The surface we were covering was a face of neighbouring strands with loops along its edge. It offered the binder a few bare, greasy side chains, with arginines, a glutamate and glutamines around them. It belongs to an FHA domain-containing protein from Myxococcota, and the stretch we used may be only one domain of it. FHA domains are best known for recognising phosphorylated threonine in their partners. Everything I describe, structures and outcomes alike, was computed; nobody measured any binding.

Target: MNPPTRNEFSPQQQPPMSRGAPPPVMQQQPLTVQQPQQPAYRNDNGYGGAAQSASLTVIYNGERISVSKDRFVIGRGKQSSDLTLKDPNVSRQHAMIEFQNGAYFMVDMGSTNGVEYNGQRIARKQIAEGDVYRICDHDLRFTFR

The binder was a minibinder of three helices, and helices 2 and 3 did most of the touching. Each swap was made on the best design so far, which I'll call the baseline.

Starting binder: QSRGERLIEEYWRILAALGEDPREAAAKLRALRLAWRQIKADPSLSPEEKEEQFTTTVEFMIKMLEREAAQ

A model of the two together, with the target as the first chain:
């Protein structure tokens, strides 16, 4: 007798998305870096989830900041944020970049003023190359290069 | 009641215990419920994956609320 699936705490890692992808080649010049999705399994990094092909960078005020955590917090709170936006209209824990199932997501952490993409408030959206999200008066641009 | 829904209720209880401004608490709950609806609507995810994604997100958000309250 199988228990109903209401208990979903026996997750297996998702099948990797690997389609003949080479190891990531950092695309610095237009000719050298084409990065399909990474090999599906990364157990050597101490975490068994599938991974997106390259590390994510947020560009803010001309600075490149690596997204170095599976949950990278954006907010006004200096101690609670990995990227601090010095703005009283930004919530202390405003949003985060979350890595799950081999993809990165912009996630609104319940902010008062929200996270916008293309003028629309979002709660959770997968981050794609070149995406720009707006938090109050701040634009955050994302790139895998 | 799914685990995600139980976690939303726990999140609400923590907000109330912290005395969060009611408008900010409502915004937080609205964002969580919208995220849950968006995850549930994703056809590329199995029911197990939907629960895992949402519960992982909410568990982290609860942790961050508790860290903020302890400062």

At the start, the binder's Phe60 and Met61, on helix 3, covered the target's Arg71, Val73, Met96 and Met109. Helix 2 laid Ile39 against Arg124, and Gln53 and Thr57 made hydrogen bonds around Gln100 and Arg124.

The first round made three swaps together: lysine 28 to serine, proline 47 to asparagine, and glutamate 48 to tyrosine. Lys28, on helix 2, rested against the target's Gly110; the other two, near the start of helix 3, had no lasting contact. The trio was a far poorer predicted binder, and the baseline stayed. The model gave no reliable placement for it, so there were no new contacts to read and no way to tell which swap did the harm.

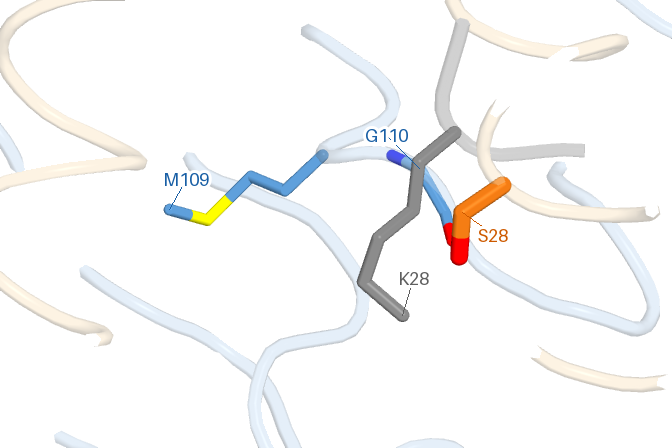
Lysine 28 to serine, with the old side chain in gray, the new one in orange, and the target's Met109 and Gly110 in blue. The close-ups each come from a single predicted structure, whose polar contacts are dashed; the description keeps to bonds found in a majority of the models.

Next came tyrosine 11 to proline, on helix 1. Tyr11 only grazed the target's Met109. The variant came out behind in the prediction, so the baseline was kept. Pro11 touched nothing steadily, the pose moved, and both the backbone hydrogen bond from Gln53 to Gln100 and the one from Thr57 to Gln100 were gone. Proline fits poorly inside a helix, so a disturbed helix 1 is a likely cause.

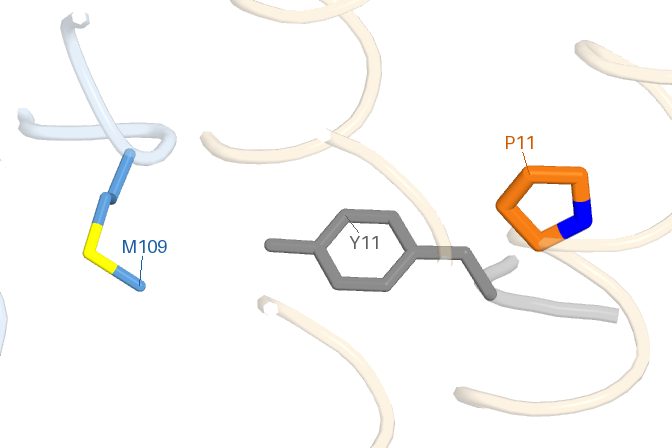
Tyrosine 11 to proline, with the target's Met109 drawn.

Then glutamate 48 to serine, alone. Glu48 had no steady partner on the target. The prediction put the variant level with the baseline, which we kept. Ser48 found no partner either, though the pose shifted and brought the binder's Arg30 near the target's Arg121, two like charges. A residue that touches nothing probably had little to lose.

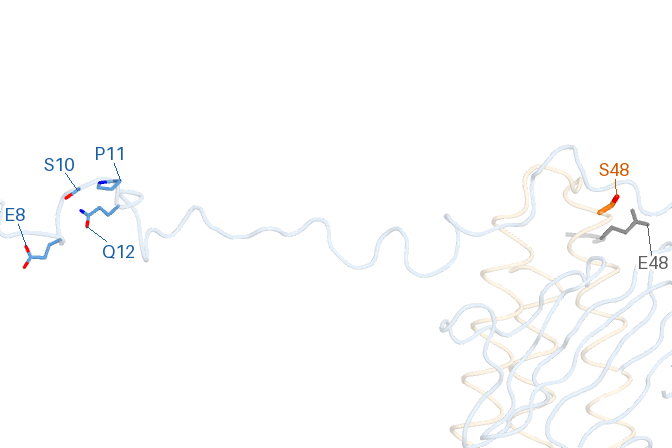
Glutamate 48 to serine, with the target's Glu8, Ser10, Pro11 and Gln12 drawn.

The following round was methionine 61 to arginine, in helix 3. Met61 lay against the target's Met109, one greasy side chain on another. By the model, the variant was far less likely to bind, and the baseline stood. No dependable pose came back. The likely reason is charge: arginine brought one to a spot where a methionine had been greasy company for Met109.

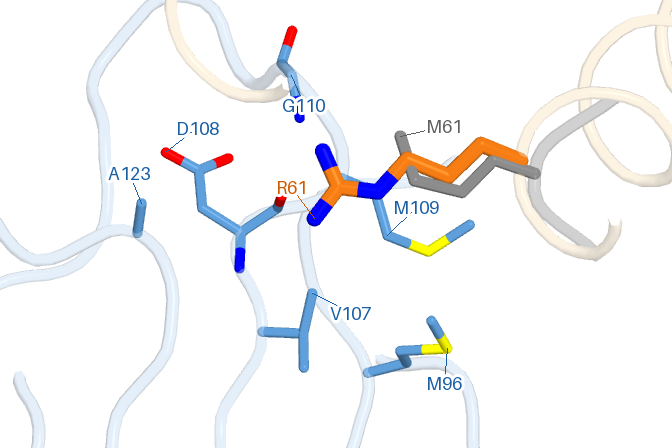
Methionine 61 to arginine, laid onto the earlier design's pose, with the target's Met96, Val107, Asp108, Met109, Gly110 and Ala123 drawn.

We went back to the start of helix 3 for three swaps at once: glutamate 48 to tryptophan, glutamate 49 to threonine, and glutamate 51 to arginine. None of the three glutamates held a steady contact. Together the swaps were predicted to destabilize the complex badly, and they were dropped. The model could not place this variant with any assurance, and the old contacts don't explain why.

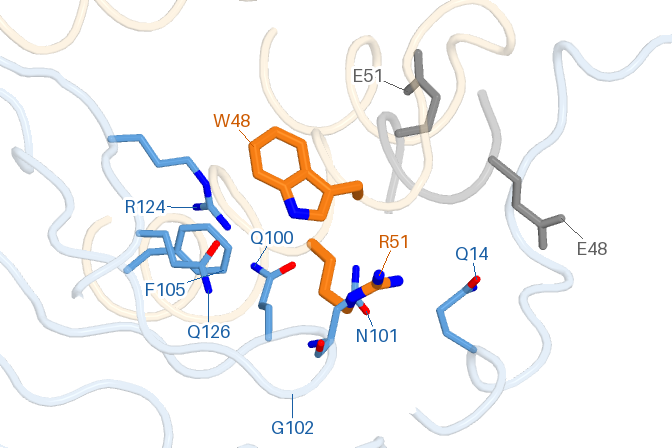
Glutamate 48 to tryptophan and glutamate 51 to arginine, laid onto the earlier design's pose, with the target's Gln14, Gln100, Asn101, Gly102, Phe105, Arg124 and Gln126 drawn.

Another trio followed: glutamate 51 to histidine, phenylalanine 60 to glutamine, and methionine 61 to alanine. Glu51 had no steady contact, Phe60 covered the target's Arg71, Val73 and Met96, and Met61 sat on Met109. The modelled interface deteriorated severely, so the baseline held. Again there was no pose to trust. Two greasy side chains had given way to a polar one and a tiny one, which may well be the reason, but the round can't divide the blame.

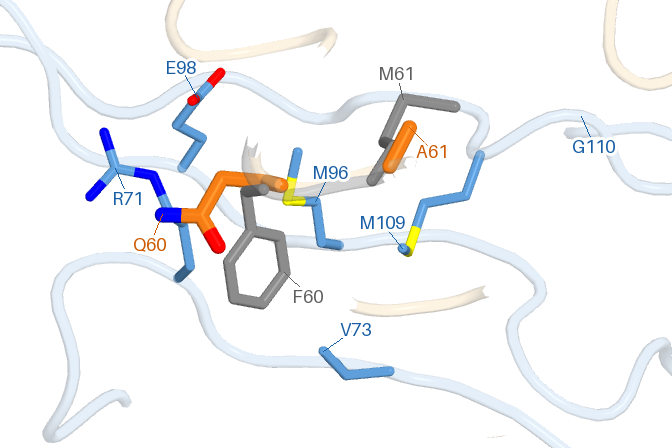
Phenylalanine 60 to glutamine and methionine 61 to alanine, laid onto the earlier design's pose, with the target's Arg71, Val73, Met96, Glu98, Met109 and Gly110 drawn.

Position 61 came up again, this time as methionine to phenylalanine. The old residue still rested on the target's Met109 alone. This variant was a better predicted binder and became the new baseline. Phe61 reached Met96 as well as Met109. Elsewhere, Glu20 formed a salt bridge with Arg92, Gln38 settled against Arg124 and Met64 against Val73, while Thr57 lost its hydrogen bonds to Gln100 and Arg124. A larger, still greasy side chain probably suited the two methionines.

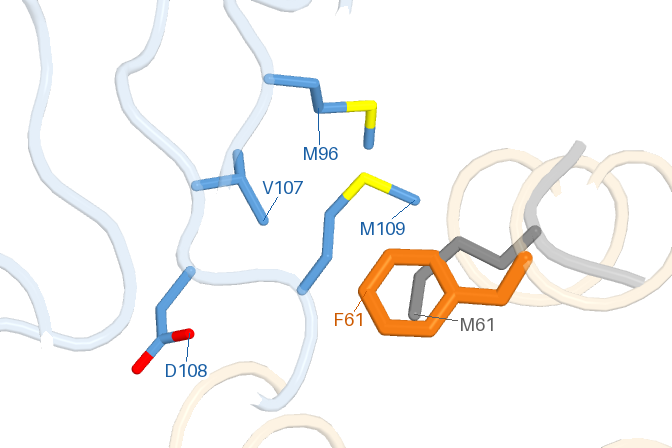
Methionine 61 to phenylalanine, with the old binder laid onto the new pose and the target's Met96, Val107, Asp108 and Met109 drawn.

Out at the tail, glutamine 71 became tyrosine. Gln71 had just brushed the target's Gln79. The model saw no real difference in binding, and the baseline was unchanged. Tyr71 did lie more firmly on Gln79, but the Glu20 salt bridge with Arg92 and Met64's contact with Val73 disappeared. Gln38 also traded its hydrogen bond to the backbone of Arg124 for another to the same residue. The gain at the tail may simply have been offset.

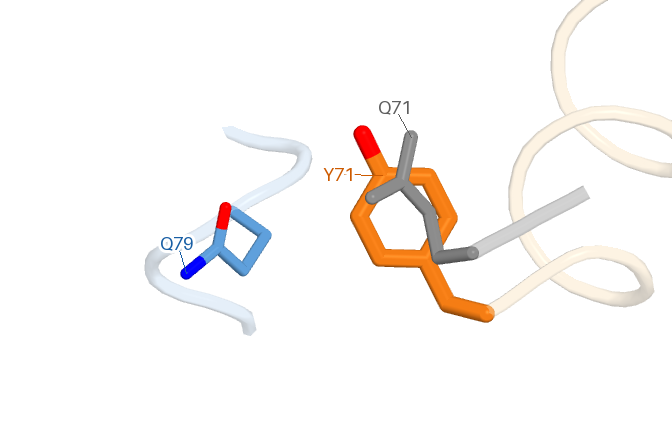
Glutamine 71 to tyrosine, with the target's Gln79 drawn.

Phenylalanine 60 to arginine was next, on its own. In the current baseline, Phe60 covered the target's Arg71, Val73, Met96 and Met109. The variant fell far behind in the prediction, and the baseline remained. It had no credible pose. Arginine put a positive charge close to the target's Arg71 and among greasy side chains, a likely mismatch on both counts.

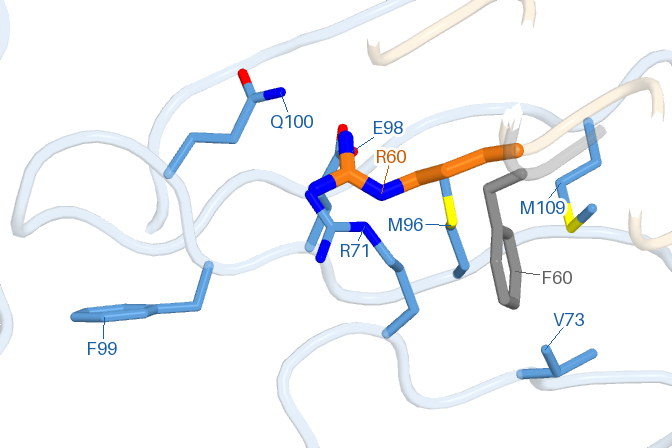
Phenylalanine 60 to arginine, laid onto the earlier design's pose, with the target's Arg71, Val73, Met96, Glu98, Phe99, Gln100 and Met109 drawn.

The next round combined glutamine 38 to glutamate, isoleucine 39 to valine, and phenylalanine 60 to leucine. Gln38 hydrogen-bonded to the backbone of the target's Arg124 and lay against it, Ile39 pressed on the same arginine, and Phe60 held its greasy patch. The set was a far poorer predicted binder, and nothing was carried forward. The pose was too uncertain to interpret. Valine and leucine are both greasy but smaller than what they replaced, so lost bulk is possible, though the three can't be separated.

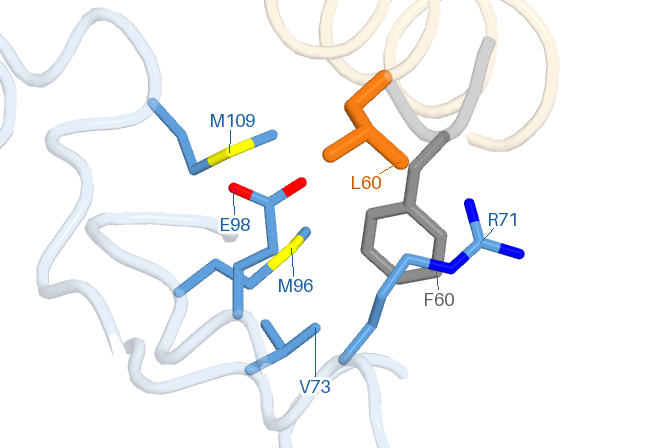
Phenylalanine 60 to leucine, with the target's Arg71, Val73, Met96, Glu98 and Met109 drawn.

Then glutamate 49 to tyrosine, a single swap at a place with no steady contact. It was predicted to destabilize the complex strongly, and we kept the baseline. Tyr49 made no lasting contact either. The pose shifted, and Glu20 lost Arg92 while Met64 lost Val73. Those same two losses came with tyrosine at 71, which cost nothing overall, so the contacts don't explain this drop.

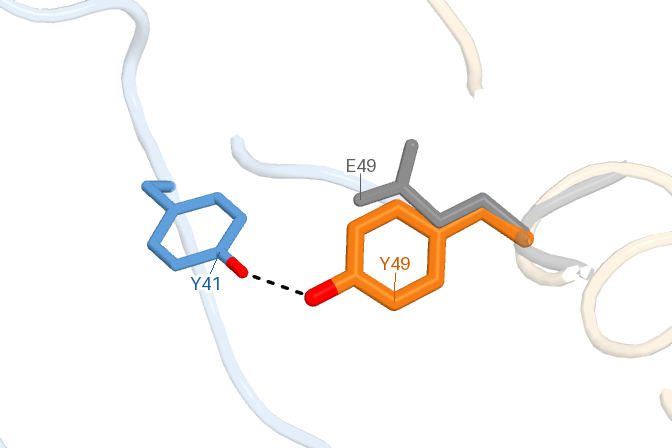
Glutamate 49 to tyrosine, with the old binder laid onto the new pose and the target's Tyr41 drawn.

Glutamate 52 to arginine, also on helix 3, started from a residue without a steady partner. The modelled interface improved, and this became the baseline. Arg52 lightly touched the target's Gln100 and Asn101, and Thr57 regained a hydrogen bond to Gln100, while Glu20 lost its salt bridge with Arg92. A long, polar side chain near two polar residues is a reasonable, if modest, explanation.

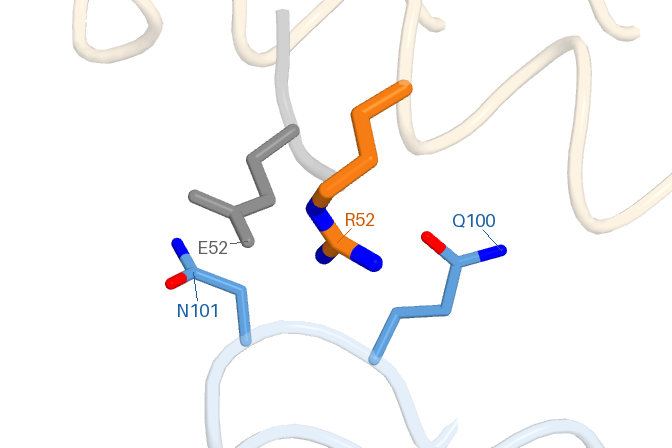
Glutamate 52 to arginine, with the target's Gln100 and Asn101 drawn.

Three swaps came together next: alanine 27 to arginine, threonine 56 to isoleucine, and arginine 67 to threonine. Ala27, on helix 2, skimmed the target's Gly110 and Ser111; Thr56 skimmed Arg71, Glu98 and Gln100; Arg67 hydrogen-bonded to the backbone of Gln79. The combination came out ahead in the prediction and was carried forward. Arg27 now lay on Gly110 and Thr112, and Ile56 on Gln100. Thr67 touched nothing steadily, and Met64 lost Ser80. The larger side chains at 27 and 56 probably filled more space, but no single swap can claim the gain.

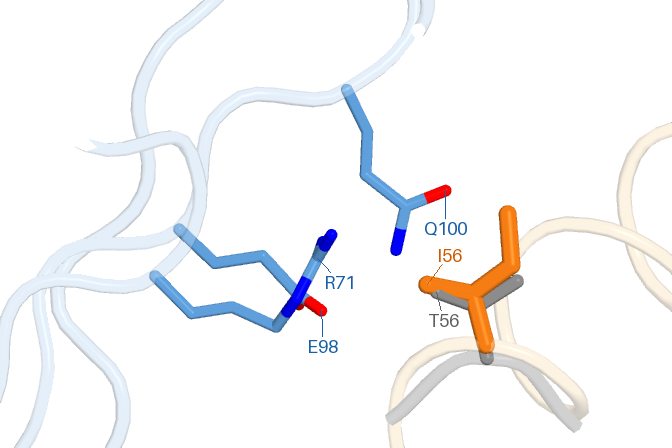
Threonine 56 to isoleucine, with the target's Arg71, Glu98 and Gln100 drawn.

The next set was glutamine 53 to glutamate, glutamate 59 to tyrosine, and threonine 67 to glutamate. Gln53 lay on the target's Gln100, with a backbone hydrogen bond to it and another hydrogen bond to Arg124. Glu59 and Thr67 had no steady contacts. The set was more likely to bind, by the model, and became the baseline. Glu53 kept its backbone bond and made a salt bridge with Arg124; Glu67 made one with Arg71. Tyr59 still touched nothing. Phe60 moved onto Asp70 and Glu98, giving up Val73 and Met109, Lys63 came to rest on Arg71, and Arg27 lost Thr112. Negative charges facing arginines are the likely help, though the swaps weren't tested apart.

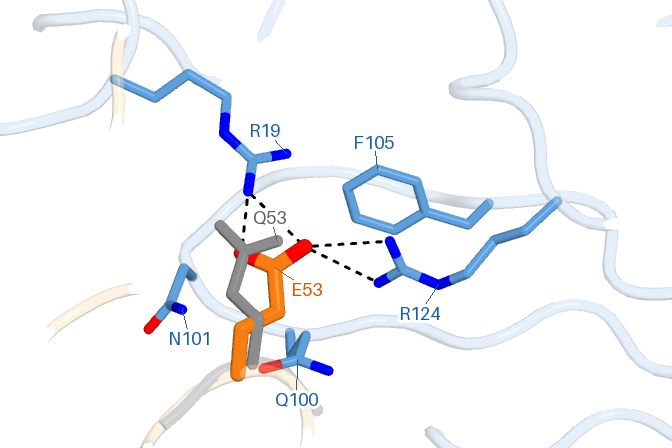
Glutamine 53 to glutamate, with the old binder laid onto the new pose and the target's Arg19, Gln100, Asn101, Phe105 and Arg124 drawn.

Isoleucine 39 to aspartate followed, on helix 2. Ile39 rested against the target's Arg124. The variant was a far poorer predicted binder, and the baseline stayed. No convincing pose emerged. Opposite charges alone might have promised a gain here, so the loss of isoleucine's greasy bulk probably mattered more.

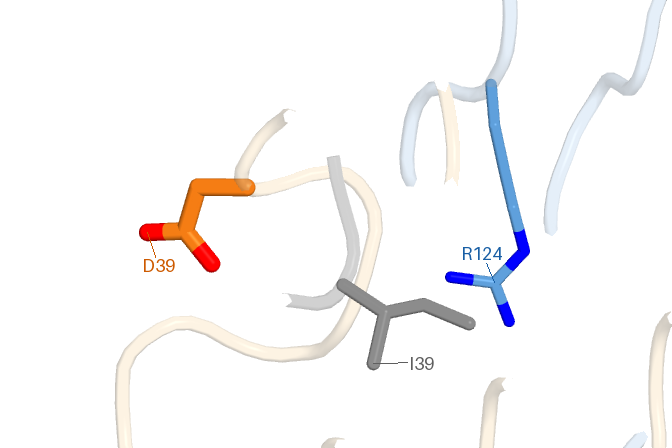
Isoleucine 39 to aspartate, laid onto the earlier design's pose, with the target's Arg124 drawn.

Another round joined glutamine 38 to aspartate, isoleucine 56 to asparagine, and methionine 64 to glutamate. Gln38 hydrogen-bonded to the target's Arg124 and lay on it, Ile56 lay on Gln100, and Met64 covered Arg71, Val73, Gln93 and Met109, with a backbone hydrogen bond to Gln93. The modelled interface deteriorated, and the baseline was retained. There were new contacts: Asp38 bonded to the backbone of Arg124, Asn56 to Gln100, and Glu64 to Gln93, with a salt bridge to Arg71. Thr57 also settled on Glu98. Perhaps these polar gains didn't repay the lost greasy bulk, but the three swaps remain tangled together.

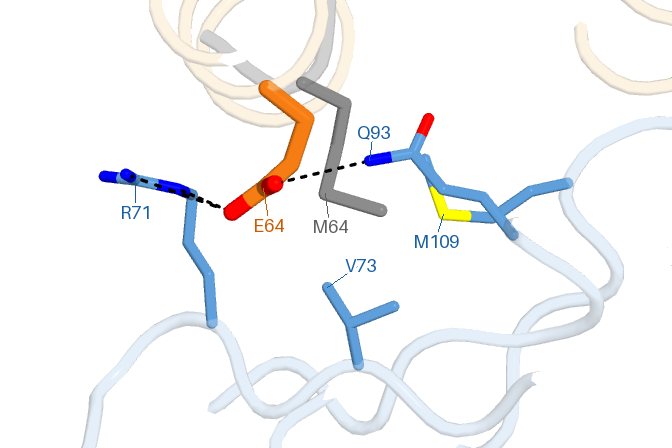
Methionine 64 to glutamate, with the old binder laid onto the new pose and the target's Arg71, Val73, Gln93 and Met109 drawn.

That was the last round, and the overall best was the baseline that had brought in Glu53, Tyr59 and Glu67. It also carried Phe61, Arg52, Arg27 and Ile56. It was a far better predicted binder than the starting design, with a confidently modelled interface.

Final binder: QSRGERLIEEYWRILAALGEDPREAARKLRALRLAWRQIKADPSLSPEEKEREFTITVYFFIKMLEEEAAQ

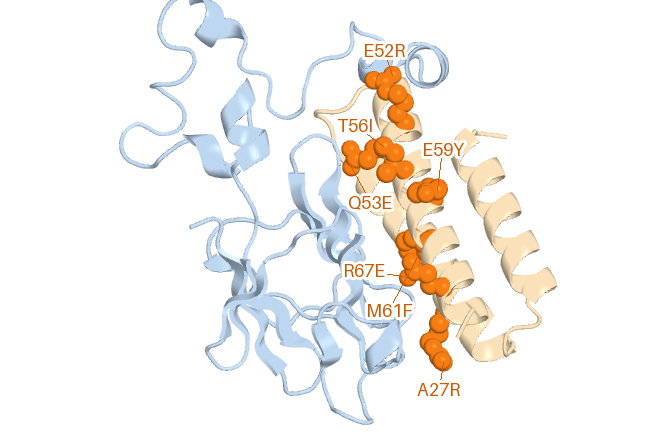
The whole final complex, with the target in pale blue, the binder in pale orange, and the side chains that differ from the start as orange spheres.

So what does this target want from a binder? The predictions favor a greasy centre on helix 3. Position 61 wants a large greasy side chain: phenylalanine beat methionine, and arginine failed alone. Position 60 favors phenylalanine; arginine failed there alone, while glutamine and leucine failed only in company. On helix 2, position 39 favors isoleucine against Arg124, and aspartate was no substitute.

Around that centre, the predictions favor polar and charged side chains matched to their neighbours. Arginine at 52, near Gln100 and Asn101, helped by itself. Glutamates at 53 and 67, facing Arg124 and Arg71, arrived in one winning set, and arginine at 27 and isoleucine at 56 in another, so their separate worth is unproven. Glutamine at 38 and methionine at 64 look worth keeping, but their replacements were tried only in combinations.

What the predictions advise against is charge in the greasy centre and proline in helix 1. They also urge care where nothing touches: serine at 48 was harmless, yet tyrosine at 49 was very costly, for reasons the contacts don't show.